Target, a DUF2470 domain-containing protein from Actinomycetota (possibly one domain of a longer chain): MSNPFAPEVIEAITHHMNTDHIADTLVICQGAGGRPDAEDARMTGFDATGADFAVTAAGVESAVRIAWARPLSERAEVRPEIVRLYKSSVGE
Binder, the starting nanobody, numbered sequentially along the chain shown: DVQLQASGGGSVQAGGSLRLSCVASQNLSRMLVVGWYRQVPGSQRERVALIFKDTPNYAGSVEGRFTISRDNAKNSIYLQMNNLKPEDSAVYYCRASRGRSYWGQGTQVTVSS

In silico complex, binder last:
Amino acid sequence: MSNPFAPEVIEAITHHMNTDHIADTLVICQGAGGRPDAEDARMTGFDATGADFAVTAAGVESAVRIAWARPLSERAEVRPEIVRLYKSSVGE
Amino acid sequence: DVQLQASGGGSVQAGGSLRLSCVASQNLSRMLVVGWYRQVPGSQRERVALIFKDTPNYAGSVEGRFTISRDNAKNSIYLQMNNLKPEDSAVYYCRASRGRSYWGQGTQVTVSS
């Protein structure tokens, strides 16, 4: 029902991904997001159950949702889940 | 920085075949996505085929006629195009990507009826 993460936490993490981890965000959407055709991607937010992304392919933008492995409630849990999604996407 | 050089285009009659090649200056083995796209003037670029890791994916209009492959030892990406149709006429661009995308300069394919 409610998002356990404060809006400023969501914004800070989203901004960080979209400025410092643009390439990683695209890889996550290509792999875990099931969109290997994606040419660009950004994180748009997240909640207890997953993260939301916008991907672009051939000039068309669409939404992609990727579930966390388990519900999250603490800020400190988010980065490990993002790392897990990245590792699963590169197959390492 | 990675540079891609596409070649193998040309003119053929409908029903014919062509093989496109794309040579990367380095590091093709590190790329997660390799692919071929095509564009006619005035239209958006469209995906023809890609390989994500080891899995190929094709546009419906070319499935069964085109085969994408990669040879990491030669830093090369290939597109075998069989049973060509006039609607396959376009400039073909190769792509390699791991987060960032690198694009070839294009090679023209012209199929006459």

The nanobody sits on a mixed surface of the target. One part is a helix carrying V27, Q30 and G31; next to it is a loop with P36, D37 and A38; the third part is the stretch near the C-terminus around S89, V90 and E92. In the starting model all three CDRs take part. From CDR1, L32 rests against V27 and V90. From CDR2, L50 covers P36 and D37, F52 lies over Q30, G31 and P36, and K53 hydrogen-bonds to the backbone of S89. From CDR3, R95 hydrogen-bonds to the backbone of A38, and R98 forms a salt bridge with E92. Everything here, structures and outcomes alike, comes from a structure prediction model, and no experiment has tested it. Each trial changes the parent, meaning the best design so far.

Trial 1 is F52V, in CDR2. What happens to predicted binding with F52V is that it goes down, by a large margin, so the parent stays as it is. In the parent, the F52 ring covers Q30, G31 and P36, bridging the helix and the loop. With V52 the model no longer settles on a reliable placement, so there are no new contacts to read. Valine is much smaller and has no ring, and it probably can't cover the same ground.

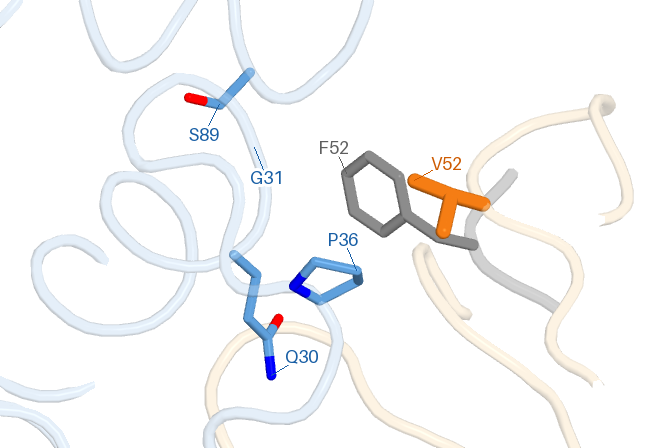
Close-up of F52V, with the old side chain in gray, the new one in orange and target residues Q30, G31, P36 and S89 in blue. Here and below, any dashes link polar atoms that lie close in one sampled model; only those that persist from model to model count as bonds in the text.

Trial 2 is K53R, also in CDR2. The variant is built from the parent and, toward the target, is predicted to be the stronger binder; it becomes the new parent. K53 hydrogen-bonds to the backbone of S89, while R53 reaches the backbone of both S88 and S89. Both side chains are positively charged, but arginine has more hydrogen-bonding groups, which likely helps it hold two neighboring residues at once.

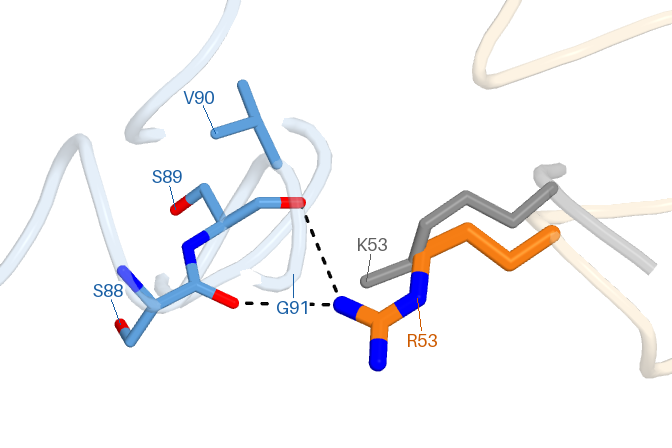
Close-up of K53R with target residues S88, S89, V90 and G91.

Trial 3 moves to CDR3 with R95L. Binder with R95L: a far weaker hit than the parent, by prediction, and the mutation is dropped. In the parent, the R95 side chain hydrogen-bonds to the backbone of A38, in the target's loop. L95 has no dependable modelled position. Leucine's side chain is purely hydrophobic and can't make that hydrogen bond, which may be enough to account for the loss.

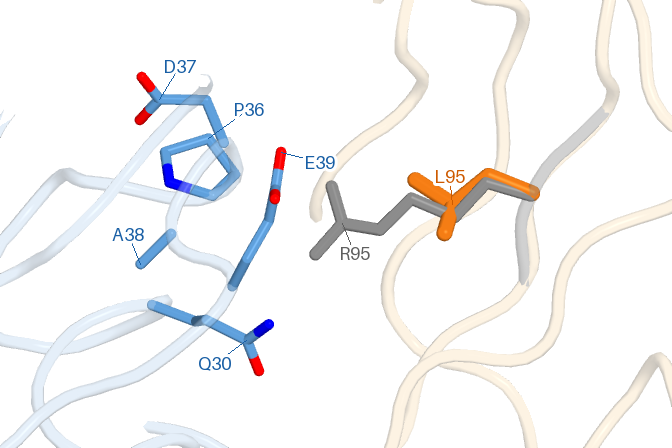
Close-up of R95L, the variant laid onto the earlier design's pose, with target residues Q30, P36, D37, A38 and E39.

Trial 4 is G99S, further along CDR3. What happens to binding with G99S is that it is predicted to go down, and the parent is kept. G99 makes only marginal contact with A23, L26 and V27 on the target's helix. Once serine is there, the model is unsure how the two proteins fit together. Serine adds a small polar side chain where glycine has none, and this mostly hydrophobic patch may have little use for it.

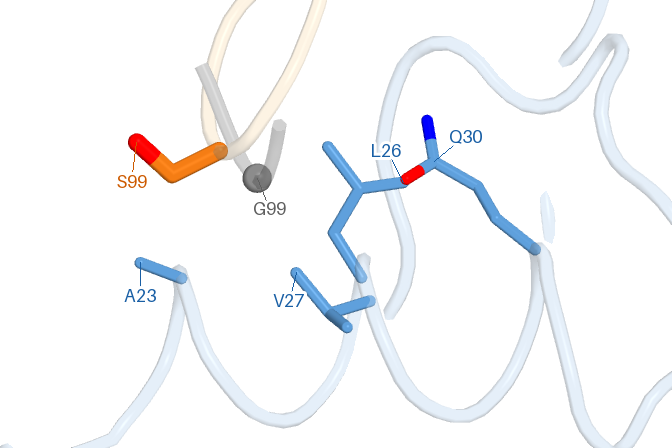
Close-up of G99S with target residues A23, L26, V27 and Q30.

Trial 5 is R98Y, in the same loop. Built from the parent, this variant is expected to be the stronger binder, and it becomes the new parent. The salt bridge from R98 to E92 seen in the starting model is already absent from the parent, where R98 only grazes Y86 and V90. Y98 hydrogen-bonds to Y86 and lies against V90, and elsewhere the binder's W103 now rests on the target's E39. Tyrosine pairs an aromatic ring with a hydroxyl, so it can plausibly serve a hydrophobic neighbor and a polar one together.

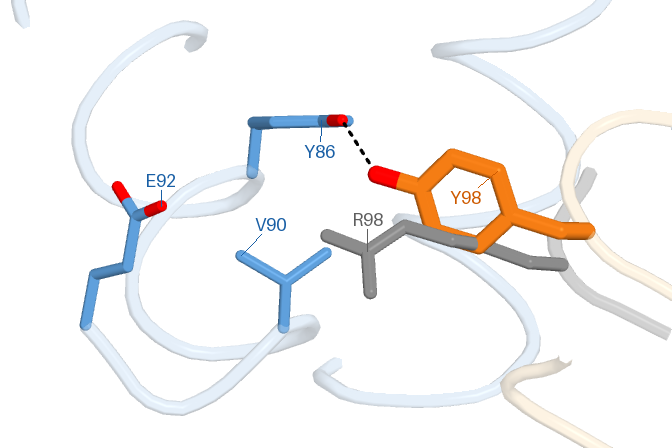
Close-up of R98Y with target residues Y86, V90 and E92.

Trial 6 returns to that position with Y98L. Binder with Y98L is predicted to be a weaker hit than the parent, so Y98 stays. The hydrogen bond to Y86 and the packing against V90 both go, leaving L98 with a light touch on V27. Two other CDR3 contacts disappear as well: R95 to the backbone of P36, and S97 to Q30. Leucine is hydrophobic but has neither ring nor hydroxyl, which fits the loss of the local contacts.

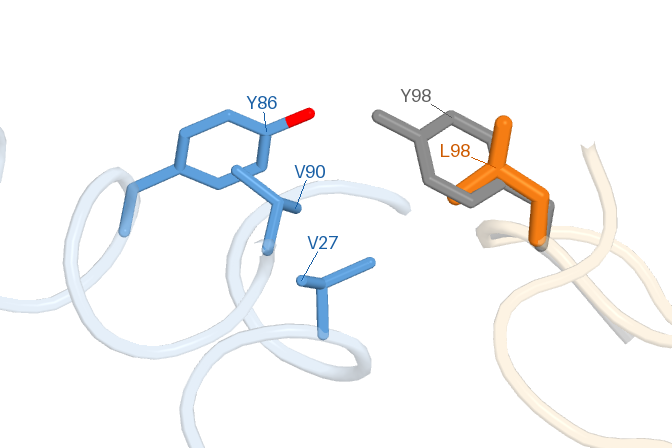
Close-up of Y98L with target residues V27, Y86 and V90.

Trial 7 is R100W, in CDR3. What happens to predicted binding with R100W is that it goes down sharply, and the parent is retained. R100 has only a slight contact with the target's L26, and W100 has the same slight contact. The contacts therefore don't explain the drop. All one can say is that the large, flat tryptophan gains nothing visible here in exchange for arginine's charge.

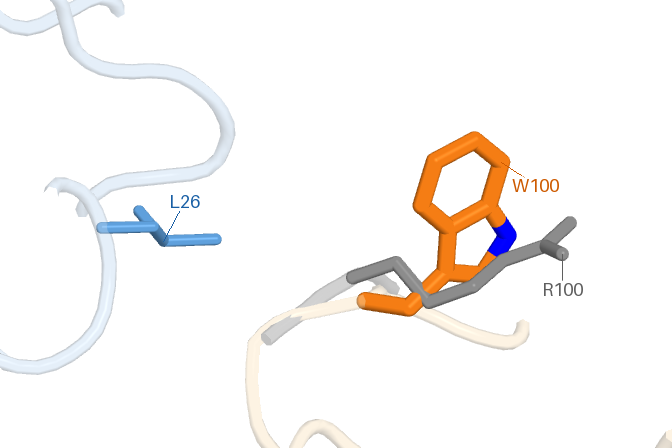
Close-up of R100W with target residue L26.

Trial 8 is R53Y, at the CDR2 position changed earlier. Toward the target, this variant of the parent is predicted to be much the weaker binder, and R53 is kept. R53 hydrogen-bonds to the backbone of S88 and S89 and also lies against V90. Y53 can't be placed with any certainty. Tyrosine can form hydrogen bonds, but it lacks arginine's positive charge, and that may be what the site misses.

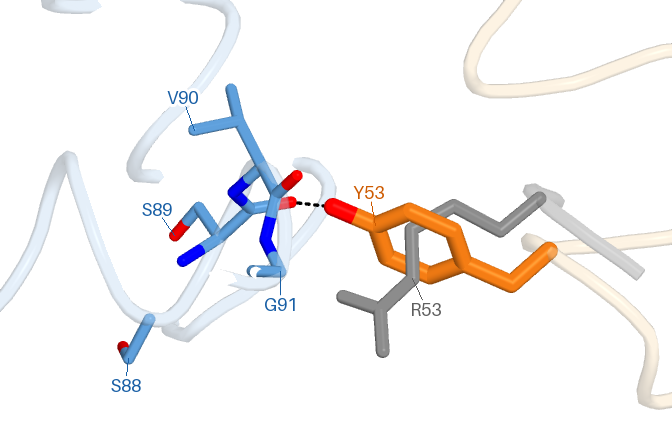
Close-up of R53Y with target residues S88, S89, V90 and G91.

Trial 9 is F52E, in CDR2. Binder with F52E: a far weaker hit than the parent, the model predicts, and the mutation is not carried forward. F52 still covers Q30, G31 and P36 in the parent, whereas E52 has no trustworthy position. A charged carboxylate is a poor stand-in for an aromatic ring lying over a proline and a glycine.

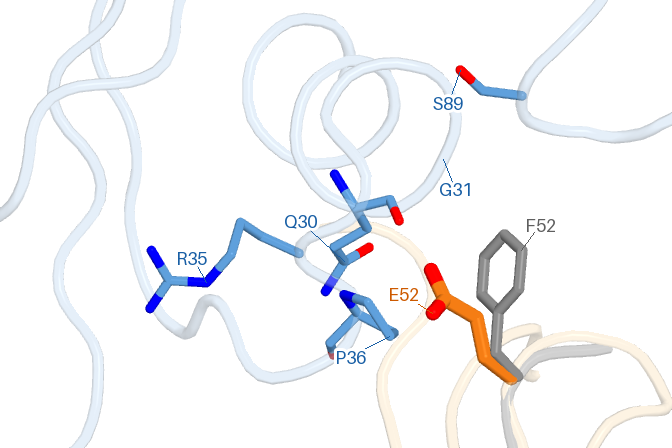
Close-up of F52E, the variant laid onto the earlier design's pose, with target residues Q30, G31, R35, P36 and S89.

Trial 10 is L32M, in CDR1. What happens to binding with L32M is that it is predicted to fall a long way, and L32 remains. Yet the contacts look richer: L32 rests on V27, while M32 touches V27, Q30 and V90. The contact list gives no reason for the fall. It's a useful warning that more neighbors don't guarantee a better predicted binder.

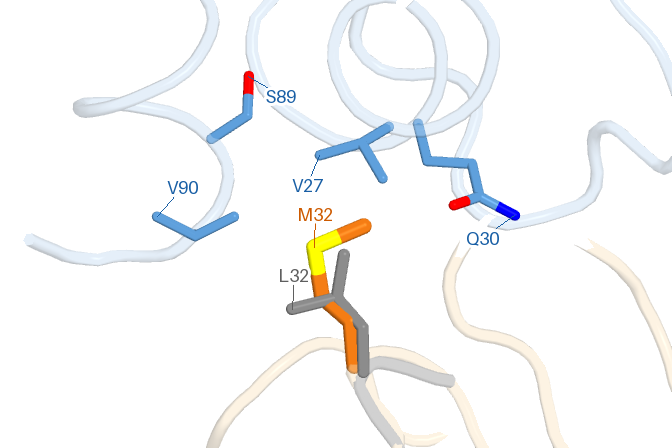
Close-up of L32M with target residues V27, Q30, S89 and V90.

Trial 11 is L50I, in CDR2. The variant is built from the parent and is predicted to be the weaker binder, so the parent stands. L50 packs against P36 and D37 in the target's loop; I50 keeps P36 and loses D37. The two side chains are equally hydrophobic in practice and differ mainly in where they branch, so the change in shape is the likely cause.

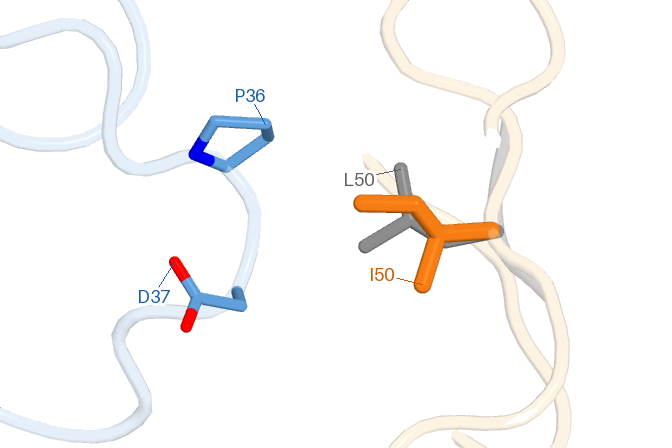
Close-up of L50I with target residues P36 and D37.

Trial 12 is L32H, back in CDR1. Binder with L32H is a much weaker hit than the parent in the prediction, and the mutation is discarded. L32 sits against V27, but the model gives H32 no clear placement. Histidine is more polar than leucine, and it probably suits a valine neighbor less well.

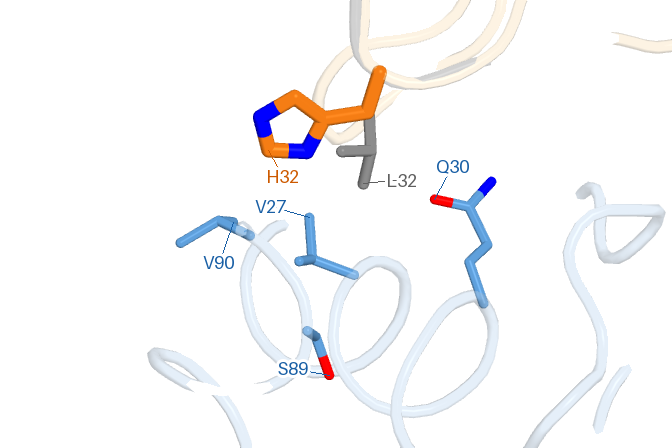
Close-up of L32H, the variant laid onto the earlier design's pose, with target residues V27, Q30, S89 and V90.

Trial 13 is S101N, near the end of CDR3. What happens to predicted binding with S101N is that it goes up, by a large margin, and the variant becomes the new parent. S101 merely brushes the target's E39. N101 packs against E39 and its side chain hydrogen-bonds to that residue's backbone. Asparagine is longer than serine and carries an amide, which likely lets it reach and hold this strand residue.

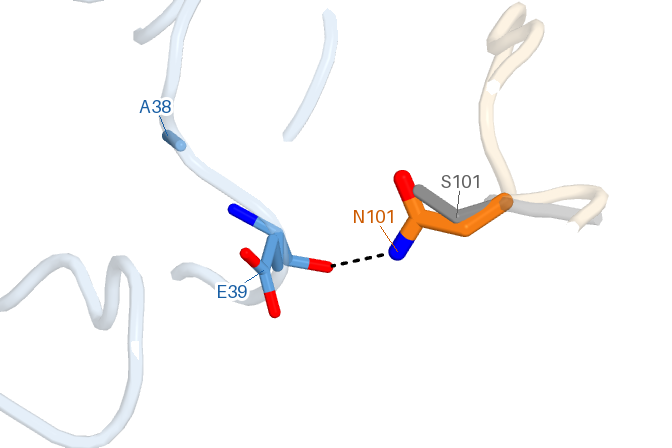
Close-up of S101N with target residues A38 and E39.

Trial 14 is R53M, in CDR2. Toward the target, this variant of the parent is predicted to be far the weaker binder, and R53 stays. The hydrogen bonds from R53 to the backbone of S88 and S89 are gone, and M53 only skims S89, V90 and G91. Methionine is long and flexible but uncharged, with little capacity for hydrogen bonding, so length alone seems not to be enough.

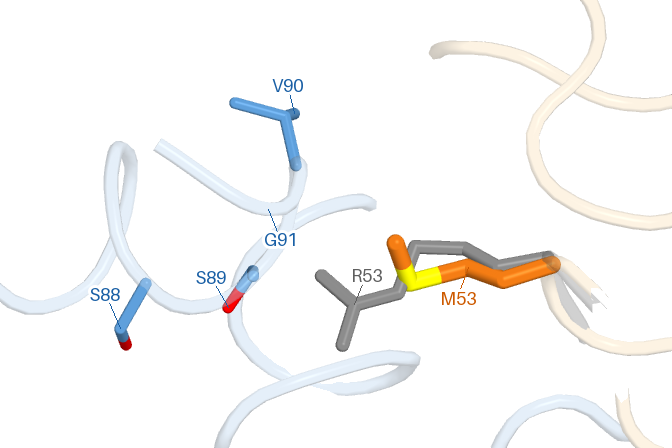
Close-up of R53M with target residues S88, S89, V90 and G91.

Trial 15 is R95E, in CDR3. Binder with R95E: predicted to be a far weaker hit than the parent, which is left unchanged. In this parent, R95 hydrogen-bonds to the backbone of both P36 and A38. E95 has no position the model trusts. The mutation swaps a positive charge for a negative one, close to the target's acidic D37 and E39, where repulsion is a reasonable suspicion.

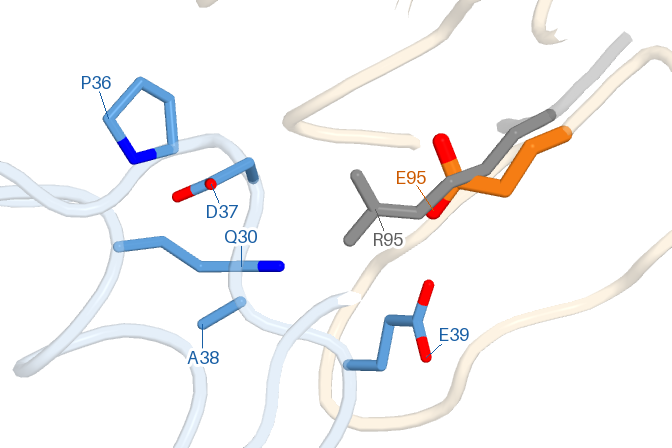
Close-up of R95E with target residues Q30, P36, D37, A38 and E39.

Trial 16 is F52S, in CDR2. What happens to binding with F52S is that it is predicted to drop steeply, and F52 is kept. F52 spans Q30, G31 and P36, while S52 touches only P36. V33, in CDR1, picks up a contact with Q30, but that doesn't rescue the design. Serine is small and polar, probably too small to replace the ring's coverage.

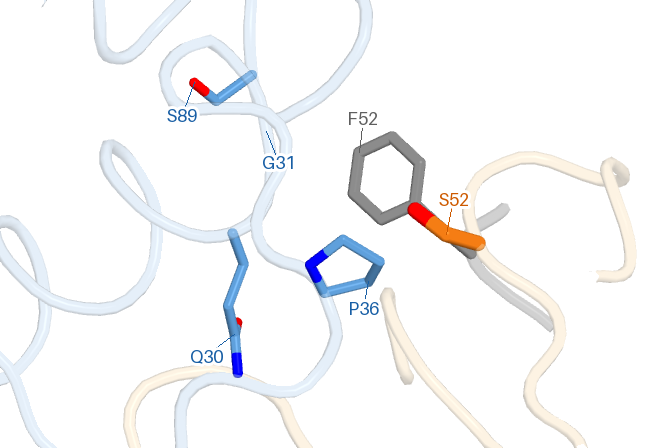
Close-up of F52S with target residues Q30, G31, P36 and S89.

The best design is thus the parent from trial 13, which carries K53R + R98Y + S101N and is predicted to bind far better than the start: DVQLQASGGGSVQAGGSLRLSCVASQNLSRMLVVGWYRQVPGSQRERVALIFRDTPNYAGSVEGRFTISRDNAKNSIYLQMNNLKPEDSAVYYCRASYGRNYWGQGTQVTVSS

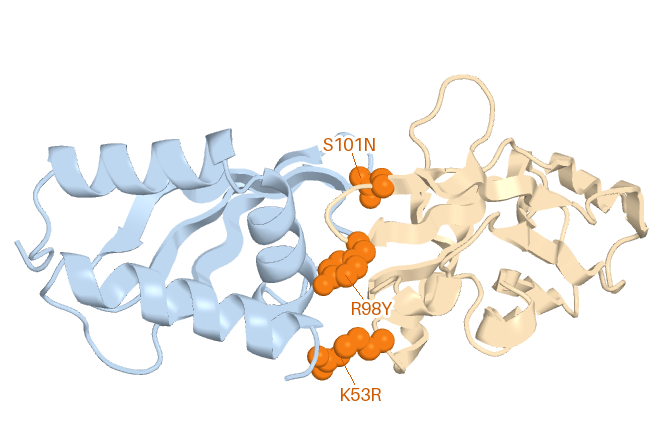
The whole final complex, target in pale blue and binder in pale orange, with the side chains that differ from the start, R53, Y98 and N101, as orange spheres.

What does this target want from a binder? The predictions favor an aromatic ring at position 52, over Q30, G31 and P36; valine, serine and glutamate all fare far worse there. Position 53 calls for a positive charge that can hydrogen-bond to the backbone of S88 and S89, with arginine ahead of lysine, and tyrosine and methionine both poor. Arginine is also favored at 95, where it holds the backbone of the P36 to A38 loop; leucine and glutamate fail in the model. At 98, tyrosine does better than arginine or leucine, meeting Y86 and V90 together. At 101, asparagine improves on serine by engaging E39.

Leucine is the best residue tried at 32 and at 50, and even close hydrophobic relatives cost predicted binding, though for L32M the contacts don't say why. Glycine at 99 and arginine at 100 are also best left alone, the latter again without a clear structural reason. In general, the predictions advise against shrinking the ring at 52, giving up the charge at 53 or 95, or judging a mutation by its number of contacts alone.